Interviewer: Let's open on an arginine. It stands on a loop of the target, a positive charge within a binder's reach, and much of its surroundings is greasy. The target is a putative 4-hydroxybenzoyl-CoA thioesterase from Hyphomicrobiales, possibly just one domain of it. Here are the two chains we start from.

Target: MAIFSFDRELRFGDCDPSGIAYFPSYLNILNGVVEEFWATIGFPWPELMRVRKIGTPTVHLTCDFSRPSMFGDALTFTLRIGKVGRASLHLAHVVSGVDGMRWRAGQILAATSLVDHQAIAWPDDIRAALVSHLHADEDVQAVPS

Starting binder: VKALPPETEEGNDDVVTLRFILPGATPDEPDRILVVEATLSPDGHLEVDVYDAADPPPDPDDFDSAGASAAEVDRFVLLAVAALAAYRRRR

Predicted structure:
């Protein structure tokens, strides 16, 4: 299973007046992580949305917050593909600081046409890329289950 | 797109529901409502669901955005979570 990683320092603007991360700001940061993930697997958002006319809205989201984060914290955002459905993509996110996990999220994206805003199945090339990253190390048995 | 006033629900969980009216694609088609429901439990578990008011809650492989664009749906999710955060602070 491929793991995608993005490091970011938490900024003052991501935080409420107490200096603690404002949790809607985590969703904005998560959108950037997801954008980087798409670019990494070969389908940057300009190609996906402006050329292919495919949107990937979030239709389900869960978040569990373990510890607060403050501006200046060095955070690592990891993303894994959990499942590739016909028109859905299930992502698992973990956000860690130097002392361990700070929060995690489960996210479901749905493929939609930006022409008529209807659900669509993943096109074959996109689906193949998603599935290849779901199964990346299948011939290596040392990977924990 | 017209957002109706937020609906809030007090209980063990805090719930905020936003409803977005999307005009029909033609004058003969009725307006549709996209619902974004954000729930925060006392232990800090956040859950957000997006669905067409007429078909709740669907299989994510069969999602219908009620005519909203992908960018609109993502903005509606942020609005619902922000509304829940603001409601939480008033309490």
């Amino acid at each position: 299973m491929a793991i995608f990683s993005f490091d970011r320092e938490l900024r003052f603007g991501d935080c409420d007046p107490s200096g603690i991360a404002y949790f809607p700001s985590y969703l904005n940061i998560l959108n950037g992580v997801v954008e980087e993930f798409w670019a990494t697997i070969g389908f940057p958002w300009p190609e996906l949305m402006r050329v292919r006319k495919i949107g990937t809205p979030t239709v389900h989201l869960t978040c569990d917050f373990s510890r607060p984060s403050m501006f200046g914290d060095a955070l690592t955002f990891t993303l894994r593909i959990g499942k590739v459905g016909r028109a859905s993509l299930h992502l698992a996110h973990v956000v860690s600081g130097v002392d361990g996990m700070r929060w995690r999220a489960g996210q479901i994206l749905a493929a939609t046409s930006l022409v008529d805003h209807q659900a669509i199945a993943w096109p074959d090339d996109i689906r193949a890329a998603l599935v290849s990253h779901l199964h990346a190390d299948e011939d290596v048995q040392a990977v924990p289950s | 797109v017209k957002a109706l006033p937020p609906e809030t629900e007090e209980g063990n969980d805090d719930v905020v529901t936003l409803r977005f009216i999307l005009p029909g694609a033609t004058p003969d088609e009725p307006d549709r409502i996209l619902v974004v429901e954000a729930t925060l439990s006392p232990d800090g578990h956040l859950e957000v669901d997006v669905y067409d008011a007429a078909d709740p809650p669907p299989d994510p492989d069969d999602f219908d955005s009620a005519g909203a664009s992908a960018a609109e749906v993502d903005r509606f999710v942020l609005l619902a979570v922000a509304a829940l955060a603001a409601y939480r602070r008033r309490r």

Interviewer: How does the starting binder meet that arginine, Arg86?

Designer: With an acid. The binder's Asp61, on a loop, hydrogen-bonds to Arg86 and its neighbours Ala87 and Ser88. Beside that loop, the binder's fourth strand, His45 to Asp49 and on to Val50, runs along the target strand from Val59 to Asp64. The binder's first helix sets Leu78, Val81 and Ala85 against the target's Phe23, Pro24 and Leu27. Bear in mind that these structures and binding effects are all computed, not measured, and may be wrong.

Interviewer: Take the fourth strand, plus one helix position. True or false: relative to the reference, p.Leu46Gln/p.Glu47Arg/p.Val48Leu/p.Ala70Gly would favor binding to the target.

Designer: False; it is predicted to disfavor binding, by a large margin, so the reference stays. In the reference, Leu46 lies against the target's Cys63, Glu47 against His60 and Thr62, Val48 against Leu61, and Ala70 against Gly55 and Pro57. The model finds no placement it trusts for the variant. Putting polar glutamine where a greasy leucine sat may contribute, but the four edits can't be separated.

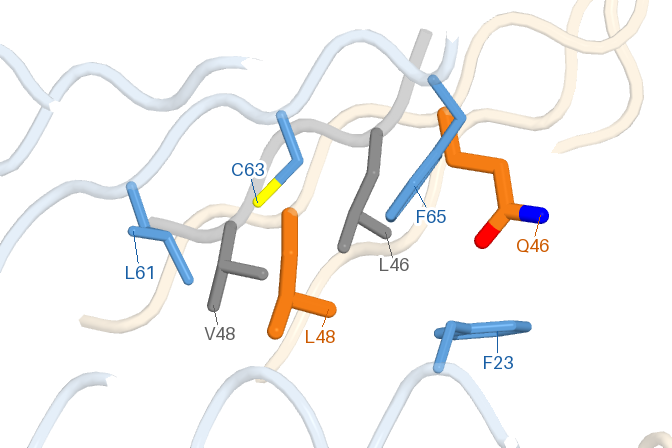
Close-up of p.Leu46Gln and p.Val48Leu laid onto the earlier design's pose, old side chains gray, new ones orange, with the target's Phe23, Leu61, Cys63 and Phe65 in blue. Only one of the repeated predictions is pictured each time, with dashes for its possible hydrogen bonds; some don't hold up in repeat predictions, and the text doesn't count them.

Interviewer: On the loop after that strand, what happens to affinity for the target when p.Phe63Leu is introduced into the binder?

Designer: Predicted affinity falls, and steeply; the reference stays. Phe63 rests on the target's Val59, Ala110 and Thr112, while Leu63 keeps only Val59. Asp61 also loses its packing against the target's Gly85 and Arg86, though Asp74 gains a hydrogen bond to Thr58. The likely reason is size: leucine is smaller than phenylalanine and lacks its flat ring.

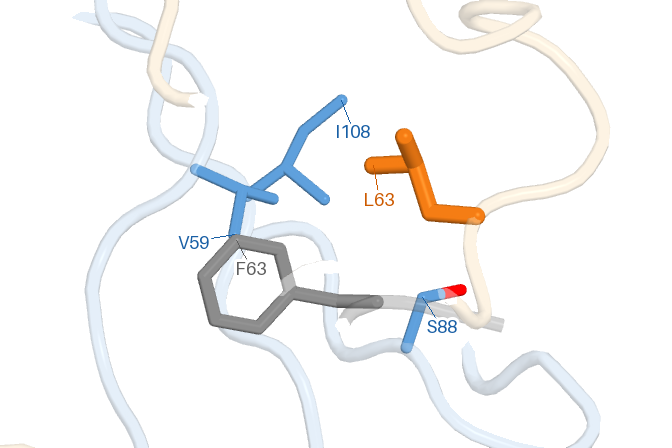
Close-up of p.Phe63Leu, with the old binder laid onto the new pose and the target's Val59, Ser88 and Ile108 shown.

Interviewer: Would you keep the p.Gly24Asp/p.Asp74Gln/p.Ala85Val/p.Tyr87Trp variant or drop it?

Designer: Drop it; binding is predicted to suffer, and the reference stands. Positions 24, on a loop, and 87, on the helix, have no steady target contact before or after. On the same helix, Asp74 hydrogen-bonds to the backbone of the target's Thr58, whereas Gln74 merely grazes Asn31 and Thr56. Ala85 sits on Phe23 and Pro24, but Val85 just brushes Tyr22. Losing the Asp74 bond is a plausible cause, though not an isolated one.

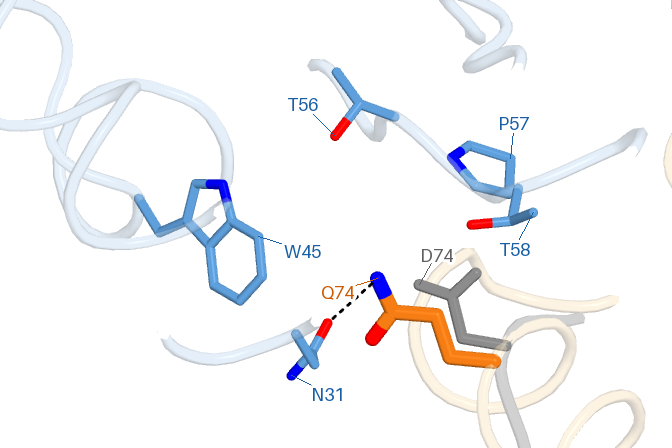
Close-up of p.Asp74Gln, with the target's Asn31, Trp45, Thr56, Pro57 and Thr58.

Interviewer: Back to the strand, with p.Val50Phe on its own. Is predicted binding better after the edit, or not?

Designer: Not. It's predicted to be far worse, and the reference is unchanged. Phe50 keeps Val50's paired backbone hydrogen bonds with the target's Val59 and even adds contact with Thr58. But the whole pose shifts: Val48 loses its backbone hydrogen bond to His60, and Pro60 comes away from Ile108. Phenylalanine is much bulkier than valine, so crowding is a fair inference.

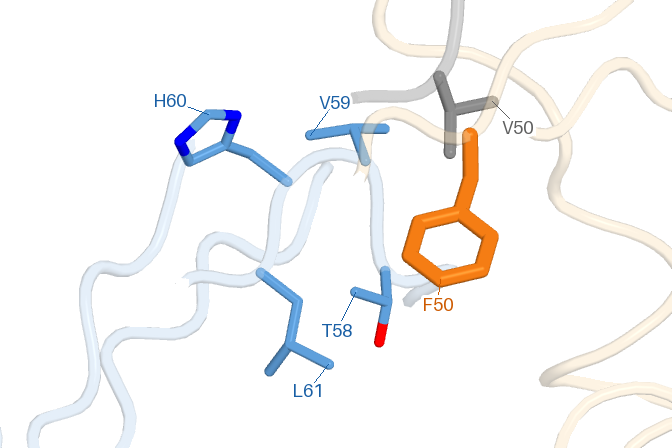
Close-up of p.Val50Phe, with the target's Thr58, Val59, His60 and Leu61.

Interviewer: Should p.Leu46Asp/p.Val48Asp/p.Val50Tyr/p.Val73Tyr be avoided?

Designer: Yes, predicted binding drops sharply, and the reference holds. Three of these sit on the strand, where the reference places greasy side chains on the target's Cys63, Leu61 and Val59. Val73, on the helix, leans on Pro57. The model can't settle on a pose for the variant. Two negative charges in greasy positions probably hurt, but the tyrosines arrive with them, so the blame is shared.

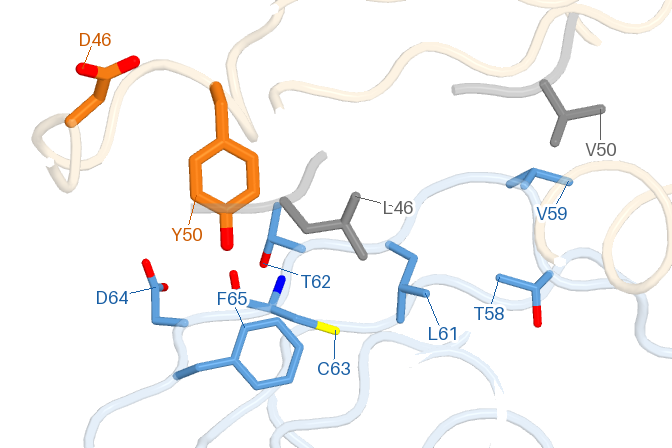
Close-up of p.Val50Tyr and p.Leu46Asp laid onto the earlier design's pose, with the target's strand from Thr58 to Phe65 around them.

Interviewer: Now a loop position near the helix. True or false: relative to the reference, p.Ser65Tyr would favor binding to the target.

Designer: False; the prediction is weaker binding, and the reference stays. Ser65 hydrogen-bonds to the backbone of the target's His117. Tyr65 gives that up, settling on Pro57 and Thr112 with a hydrogen bond to Thr112. Elsewhere the binder's Asp62 gains a salt bridge with Arg86, while Val48 loses its backbone hydrogen bond to His60. Perhaps the small serine simply suits this spot better than a large ring.

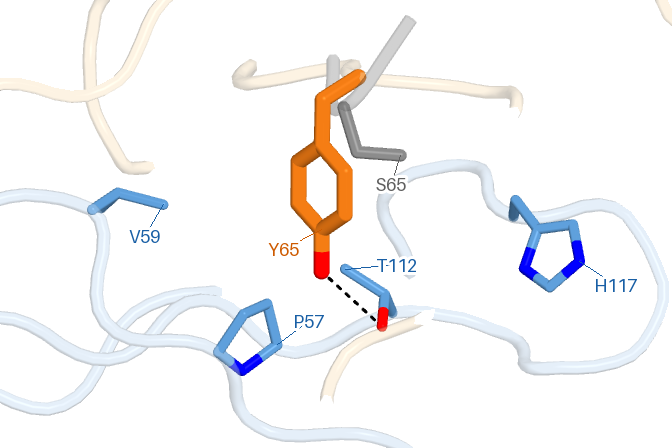
Close-up of p.Ser65Tyr, with the target's Pro57, Val59, Thr112 and His117.

Interviewer: On the helix, what happens to affinity for the target when p.Leu78Phe is introduced into the binder?

Designer: Predicted affinity rises, so this variant becomes the reference. Leu78 sits on the target's Leu27 and Asn28; Phe78 sits on Pro24 and Leu27 instead. The contact moves from a partly polar pair to a wholly greasy one, which plausibly suits an aromatic ring.

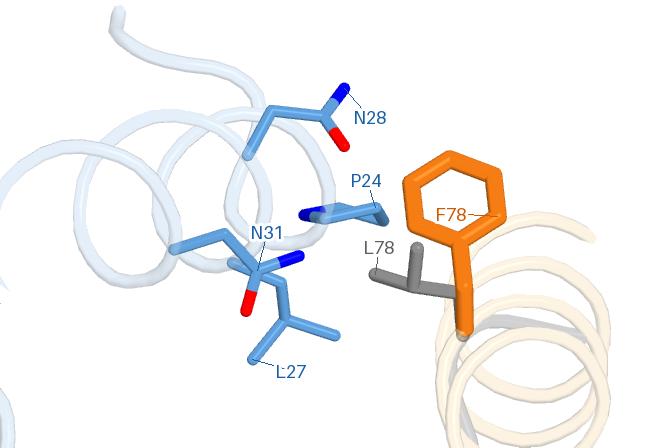
Close-up of p.Leu78Phe, with the target's Pro24, Leu27, Asn28 and Asn31.

Interviewer: With Phe78 in place, would you keep the p.Asp61His/p.Phe63Leu/p.Ala70Ile/p.Ala82Tyr variant or drop it?

Designer: Drop it; binding is predicted to suffer badly, and the Phe78 reference stays. His61 loses Asp61's hydrogen bonds around the target's Arg86 and touches His90 and Ile108 instead. Leu63 keeps Val59 but not Ala110. Ile70 reaches Pro57 and Val59, and Tyr82 lies on Tyr22 and Pro24, so the helix gains contact. The pose shifts all the same. Losing an acid beside an arginine may matter, but no edit here is isolated.

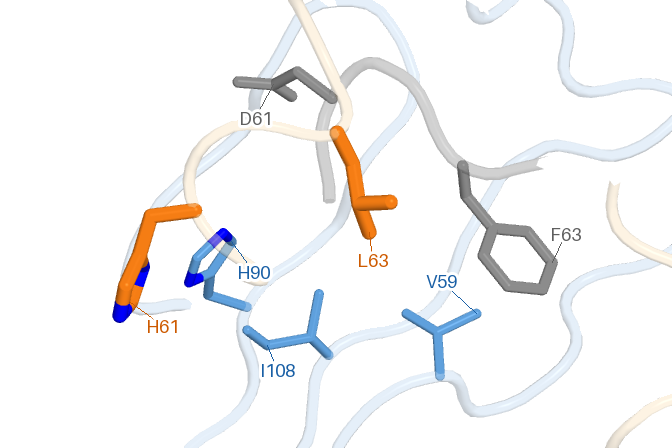
Close-up of p.Asp61His and p.Phe63Leu, with the old binder laid onto the new pose and the target's Val59, His90 and Ile108.

Interviewer: These next positions lie away from the interface. Is predicted binding better after p.Lys2Thr/p.Glu7Tyr/p.Glu37Lys/p.Pro57Asp, or not?

Designer: Better, yes, by the prediction, and the variant becomes the new reference. Residues 2 and 57 are on loops, 7 and 37 on strands, and none has a steady target contact before or after. The contacts therefore don't explain the gain, and nothing shows which edit brings it.

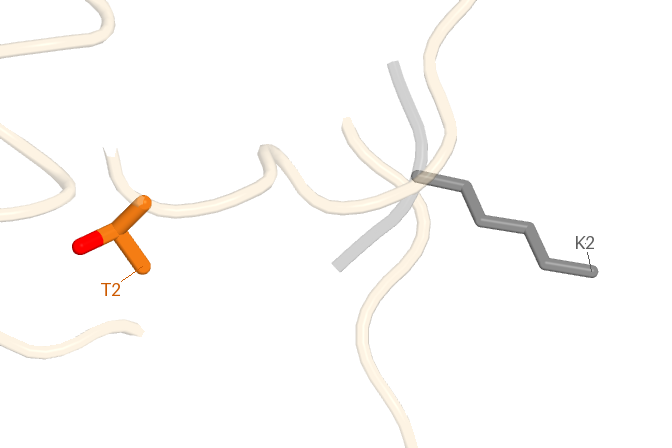
Close-up of p.Lys2Thr, with the old binder laid onto the new pose and no target residue close enough to be drawn.

Interviewer: Should p.Tyr7Phe/p.Pro60Phe/p.Ala68Leu/p.Leu84Ala be avoided?

Designer: Yes, predicted binding drops, and the reference stays. Pro60, on the loop, rests on the target's Ile108; Phe60 spreads over Val59, His60 and Ile108. Phe63 also picks up Pro57 and Thr112. Position 68 only skims His117 either way, and 7 and 84 don't reach the target. Contact grows while the prediction worsens, so the contacts don't account for this one.

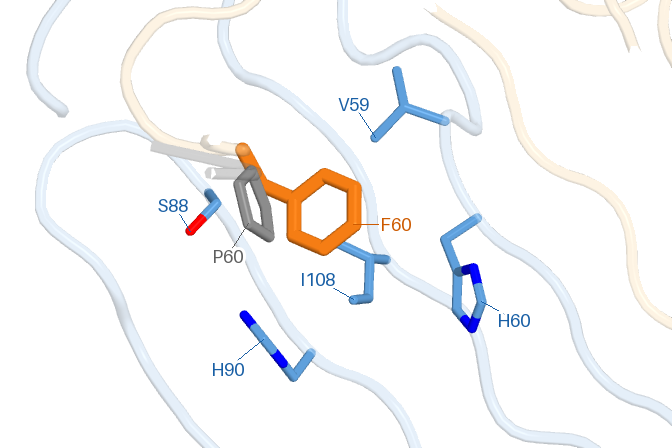
Close-up of p.Pro60Phe, with the target's Val59, His60, Ser88, His90 and Ile108.

Interviewer: Strand position 50 again. True or false: relative to the reference, p.Val50Pro would favor binding to the target.

Designer: False; it is predicted to disfavor binding strongly, and the reference is untouched. Val50 packs on the target's Val59 and shares backbone hydrogen bonds with it. With Pro50, the model has no pose it trusts. Proline is a poor fit for a paired beta strand, which is the likely trouble.

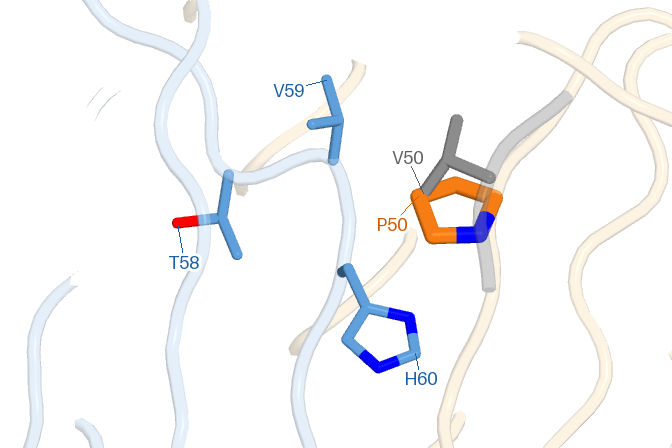
Close-up of p.Val50Pro, with the target's Thr58, Val59 and His60.

Interviewer: What happens to affinity for the target when p.Pro58Arg is introduced into the binder?

Designer: Predicted affinity holds steady, and the reference carries on without the edit. This loop residue has no steady contact with the target as proline or as arginine, which fits the lack of effect.

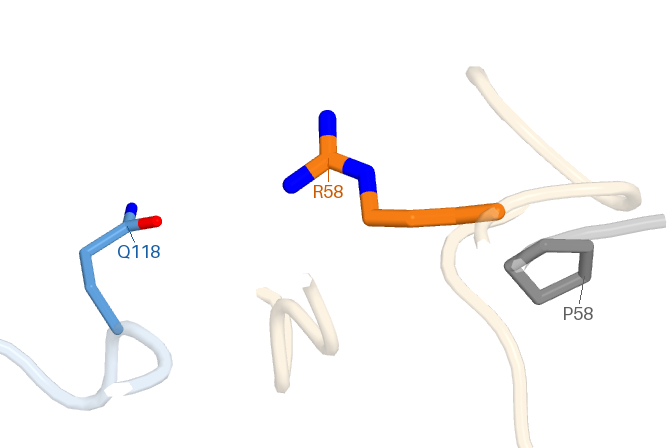
Close-up of p.Pro58Arg, with the target's Gln118.

Interviewer: Would you keep the p.Leu46Ile/p.Phe63Ser/p.Val81Thr/p.Arg89Lys variant or drop it?

Designer: Drop it; binding is predicted to suffer, and the reference stands. On the strand, Ile46 trades Leu46's contact with the target's Cys63 for Phe65, while keeping Phe23 and the backbone pairing. Ser63 only skims the surface Phe63 rested on. On the helix, Thr81 loses Pro24, and Lys89 loses a glancing touch on Asp16 and Tyr22. Swapping a large aromatic for small, polar serine is a likely contributor, though the edits came together.

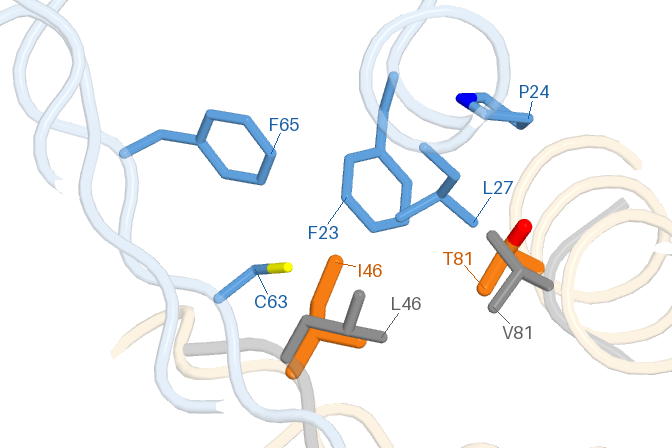
Close-up of p.Leu46Ile and p.Val81Thr, with the target's Phe23, Pro24, Leu27, Cys63 and Phe65.

Interviewer: Is predicted binding better after p.Ala82Ser, or not?

Designer: Not better; the prediction is essentially unchanged, and the reference keeps Ala82. This helix residue rests on the target's Pro24, and Ser82 touches Pro24 and Tyr22 only lightly. The two side chains are both small, which may be why so little changes.

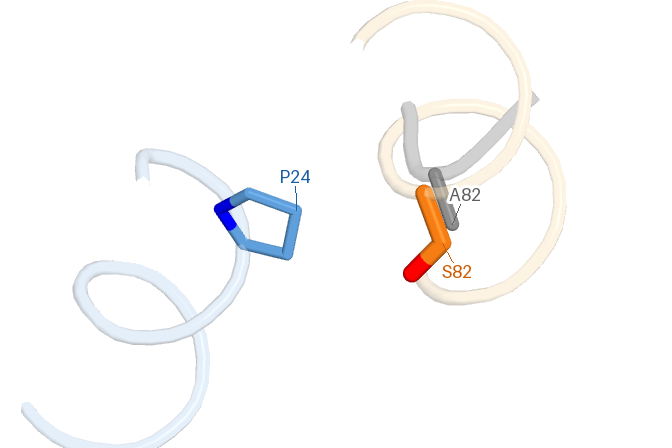
Close-up of p.Ala82Ser, with the target's Pro24.

Interviewer: Should p.Ala3Arg, near the start of the chain, be avoided?

Designer: Not necessarily; it's predicted to be neutral, and the reference stays as it is. Neither Ala3 nor Arg3 has a steady contact with the target, so the added charge has nothing obvious there to act on.

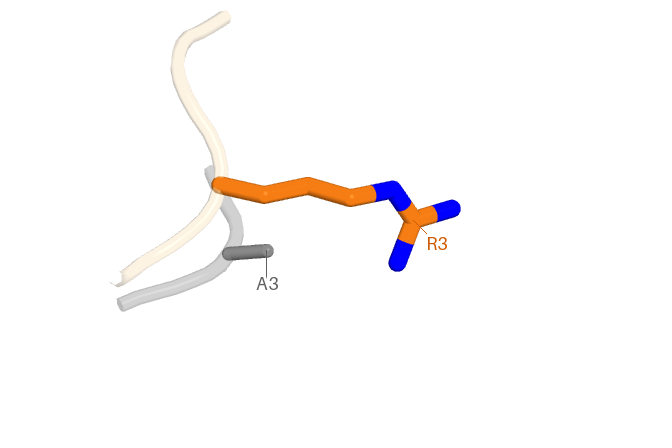
Close-up of p.Ala3Arg, with no target residue close enough to be drawn.

Interviewer: On the helix, true or false: relative to the reference, p.Val81Tyr would favor binding to the target.

Designer: False; it is predicted to disfavor binding, so Val81 stays. Val81 nestles against the target's Phe23, Pro24 and Leu27. Tyr81 drops Pro24 and reaches Leu61, which Val48 on the strand then gives up, along with its backbone hydrogen bond to His60. Tyrosine is much larger than valine, so it may be crowding the strand's side of the interface.

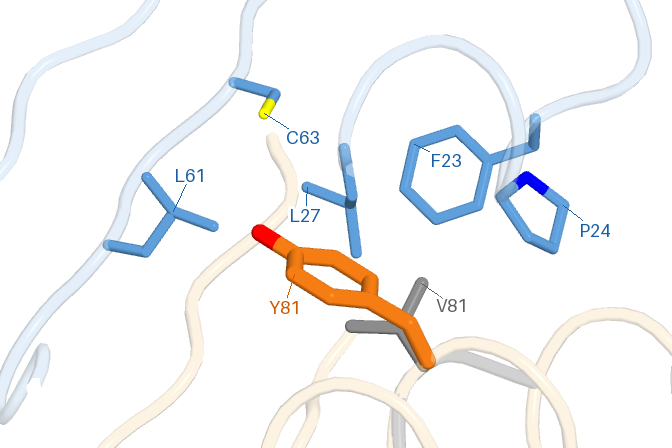
Close-up of p.Val81Tyr, with the target's Phe23, Pro24, Leu27, Leu61 and Cys63.

Interviewer: One that keeps the charge: what happens to affinity for the target when p.Asp74Glu is introduced into the binder?

Designer: Predicted affinity falls, and the reference keeps Asp74. The aspartate sits on the target's Pro57 and hydrogen-bonds to the backbone of Thr58. Glu74 still hydrogen-bonds to Thr58 but leans on Asn31 instead of Pro57. Asp62 loses its salt bridge with Arg86, and Ser65 its bond to His117. The charge is the same, so the longer side chain is the natural suspect.

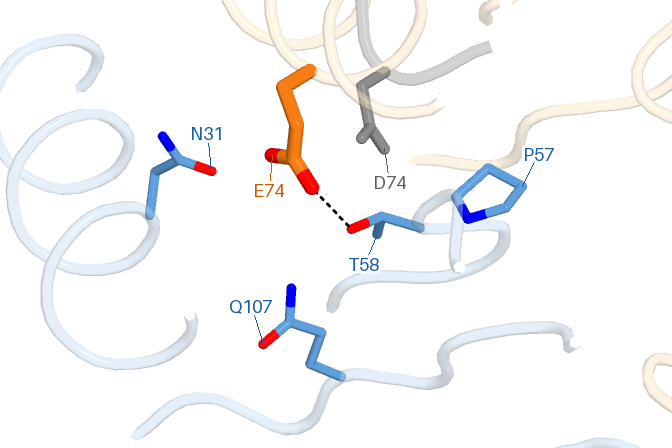
Close-up of p.Asp74Glu, with the target's Asn31, Pro57, Thr58 and Gln107.

Interviewer: And would you keep the p.Phe63Ala variant or drop it?

Designer: Drop it; binding is predicted to suffer, and the reference stays. Phe63 rests on the target's Val59 and Ala110, while Ala63 just grazes Arg86. Pro60 leaves Ile108 but gains a backbone hydrogen bond to Arg86, and Asp62 loses its salt bridge there. Alanine is probably too small to cover the greasy patch.

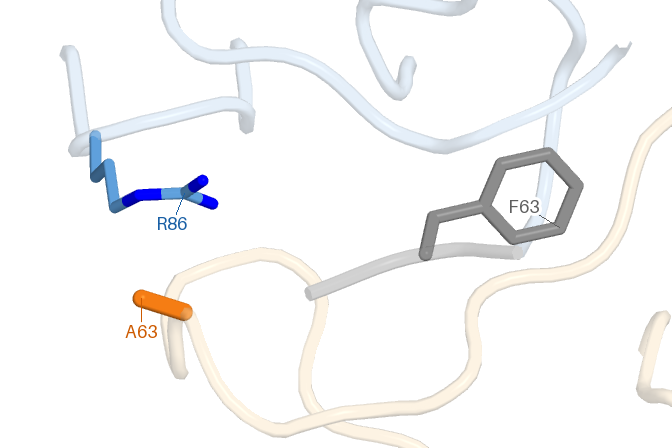
Close-up of p.Phe63Ala, with the old binder laid onto the new pose and the target's Arg86.

Interviewer: So which design ends up as the overall best?

Designer: The starting binder with p.Leu78Phe plus p.Lys2Thr/p.Glu7Tyr/p.Glu37Lys/p.Pro57Asp. It is predicted to bind better than the start, and its modelled interface is confident.

Best design: VTALPPYTEEGNDDVVTLRFILPGATPDEPDRILVVKATLSPDGHLEVDVYDAADPDPDPDDFDSAGASAAEVDRFVFLAVAALAAYRRRR

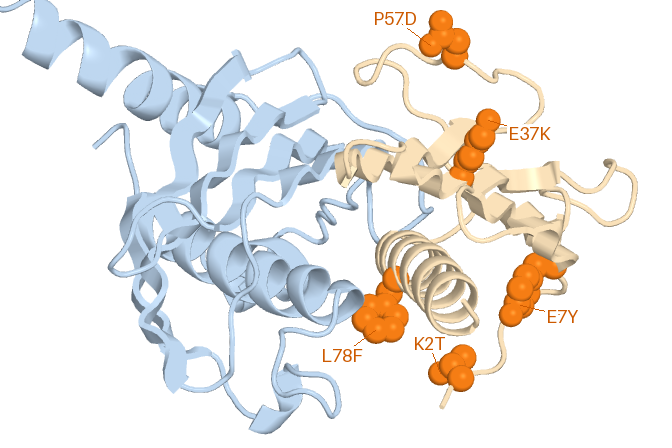
The whole complex, target in pale blue and binder in pale orange, with the side chains that differ from the start as orange spheres.

Interviewer: What, then, does this target want from a binder?

Designer: The predictions favor three things. First, a clean edge strand along the target's Val59 to Asp64. Val50 is the clearest case: phenylalanine and proline each cost a great deal alone, so a compact, strand-friendly side chain looks best. Leu46 and Val48 probably want to stay greasy, but they were only changed in groups.

Second, a loop with an aromatic at 63, over Val59 and Ala110. Leucine and alanine each lose there alone, and serine loses in company. Next to it, an acid at 61 suits Arg86, though its only replacement, histidine, came with other edits. Ser65 is better left small than made tyrosine.

Third, a helix that meets Phe23, Pro24 and Leu27 with greasy side chains of the right size: phenylalanine at 78, valine rather than tyrosine at 81. Asp74 should stay aspartate, since even glutamate is predicted to cost binding. Position 82 tolerates serine.

What to avoid is bulk or proline at 50, shrinking 63, and judging by contact alone: Phe60 came with more contact and a worse prediction. Away from the interface, arginine at 3 or 58 changes little, yet the group at 2, 7, 37 and 57 is predicted to help for reasons the contacts don't reveal.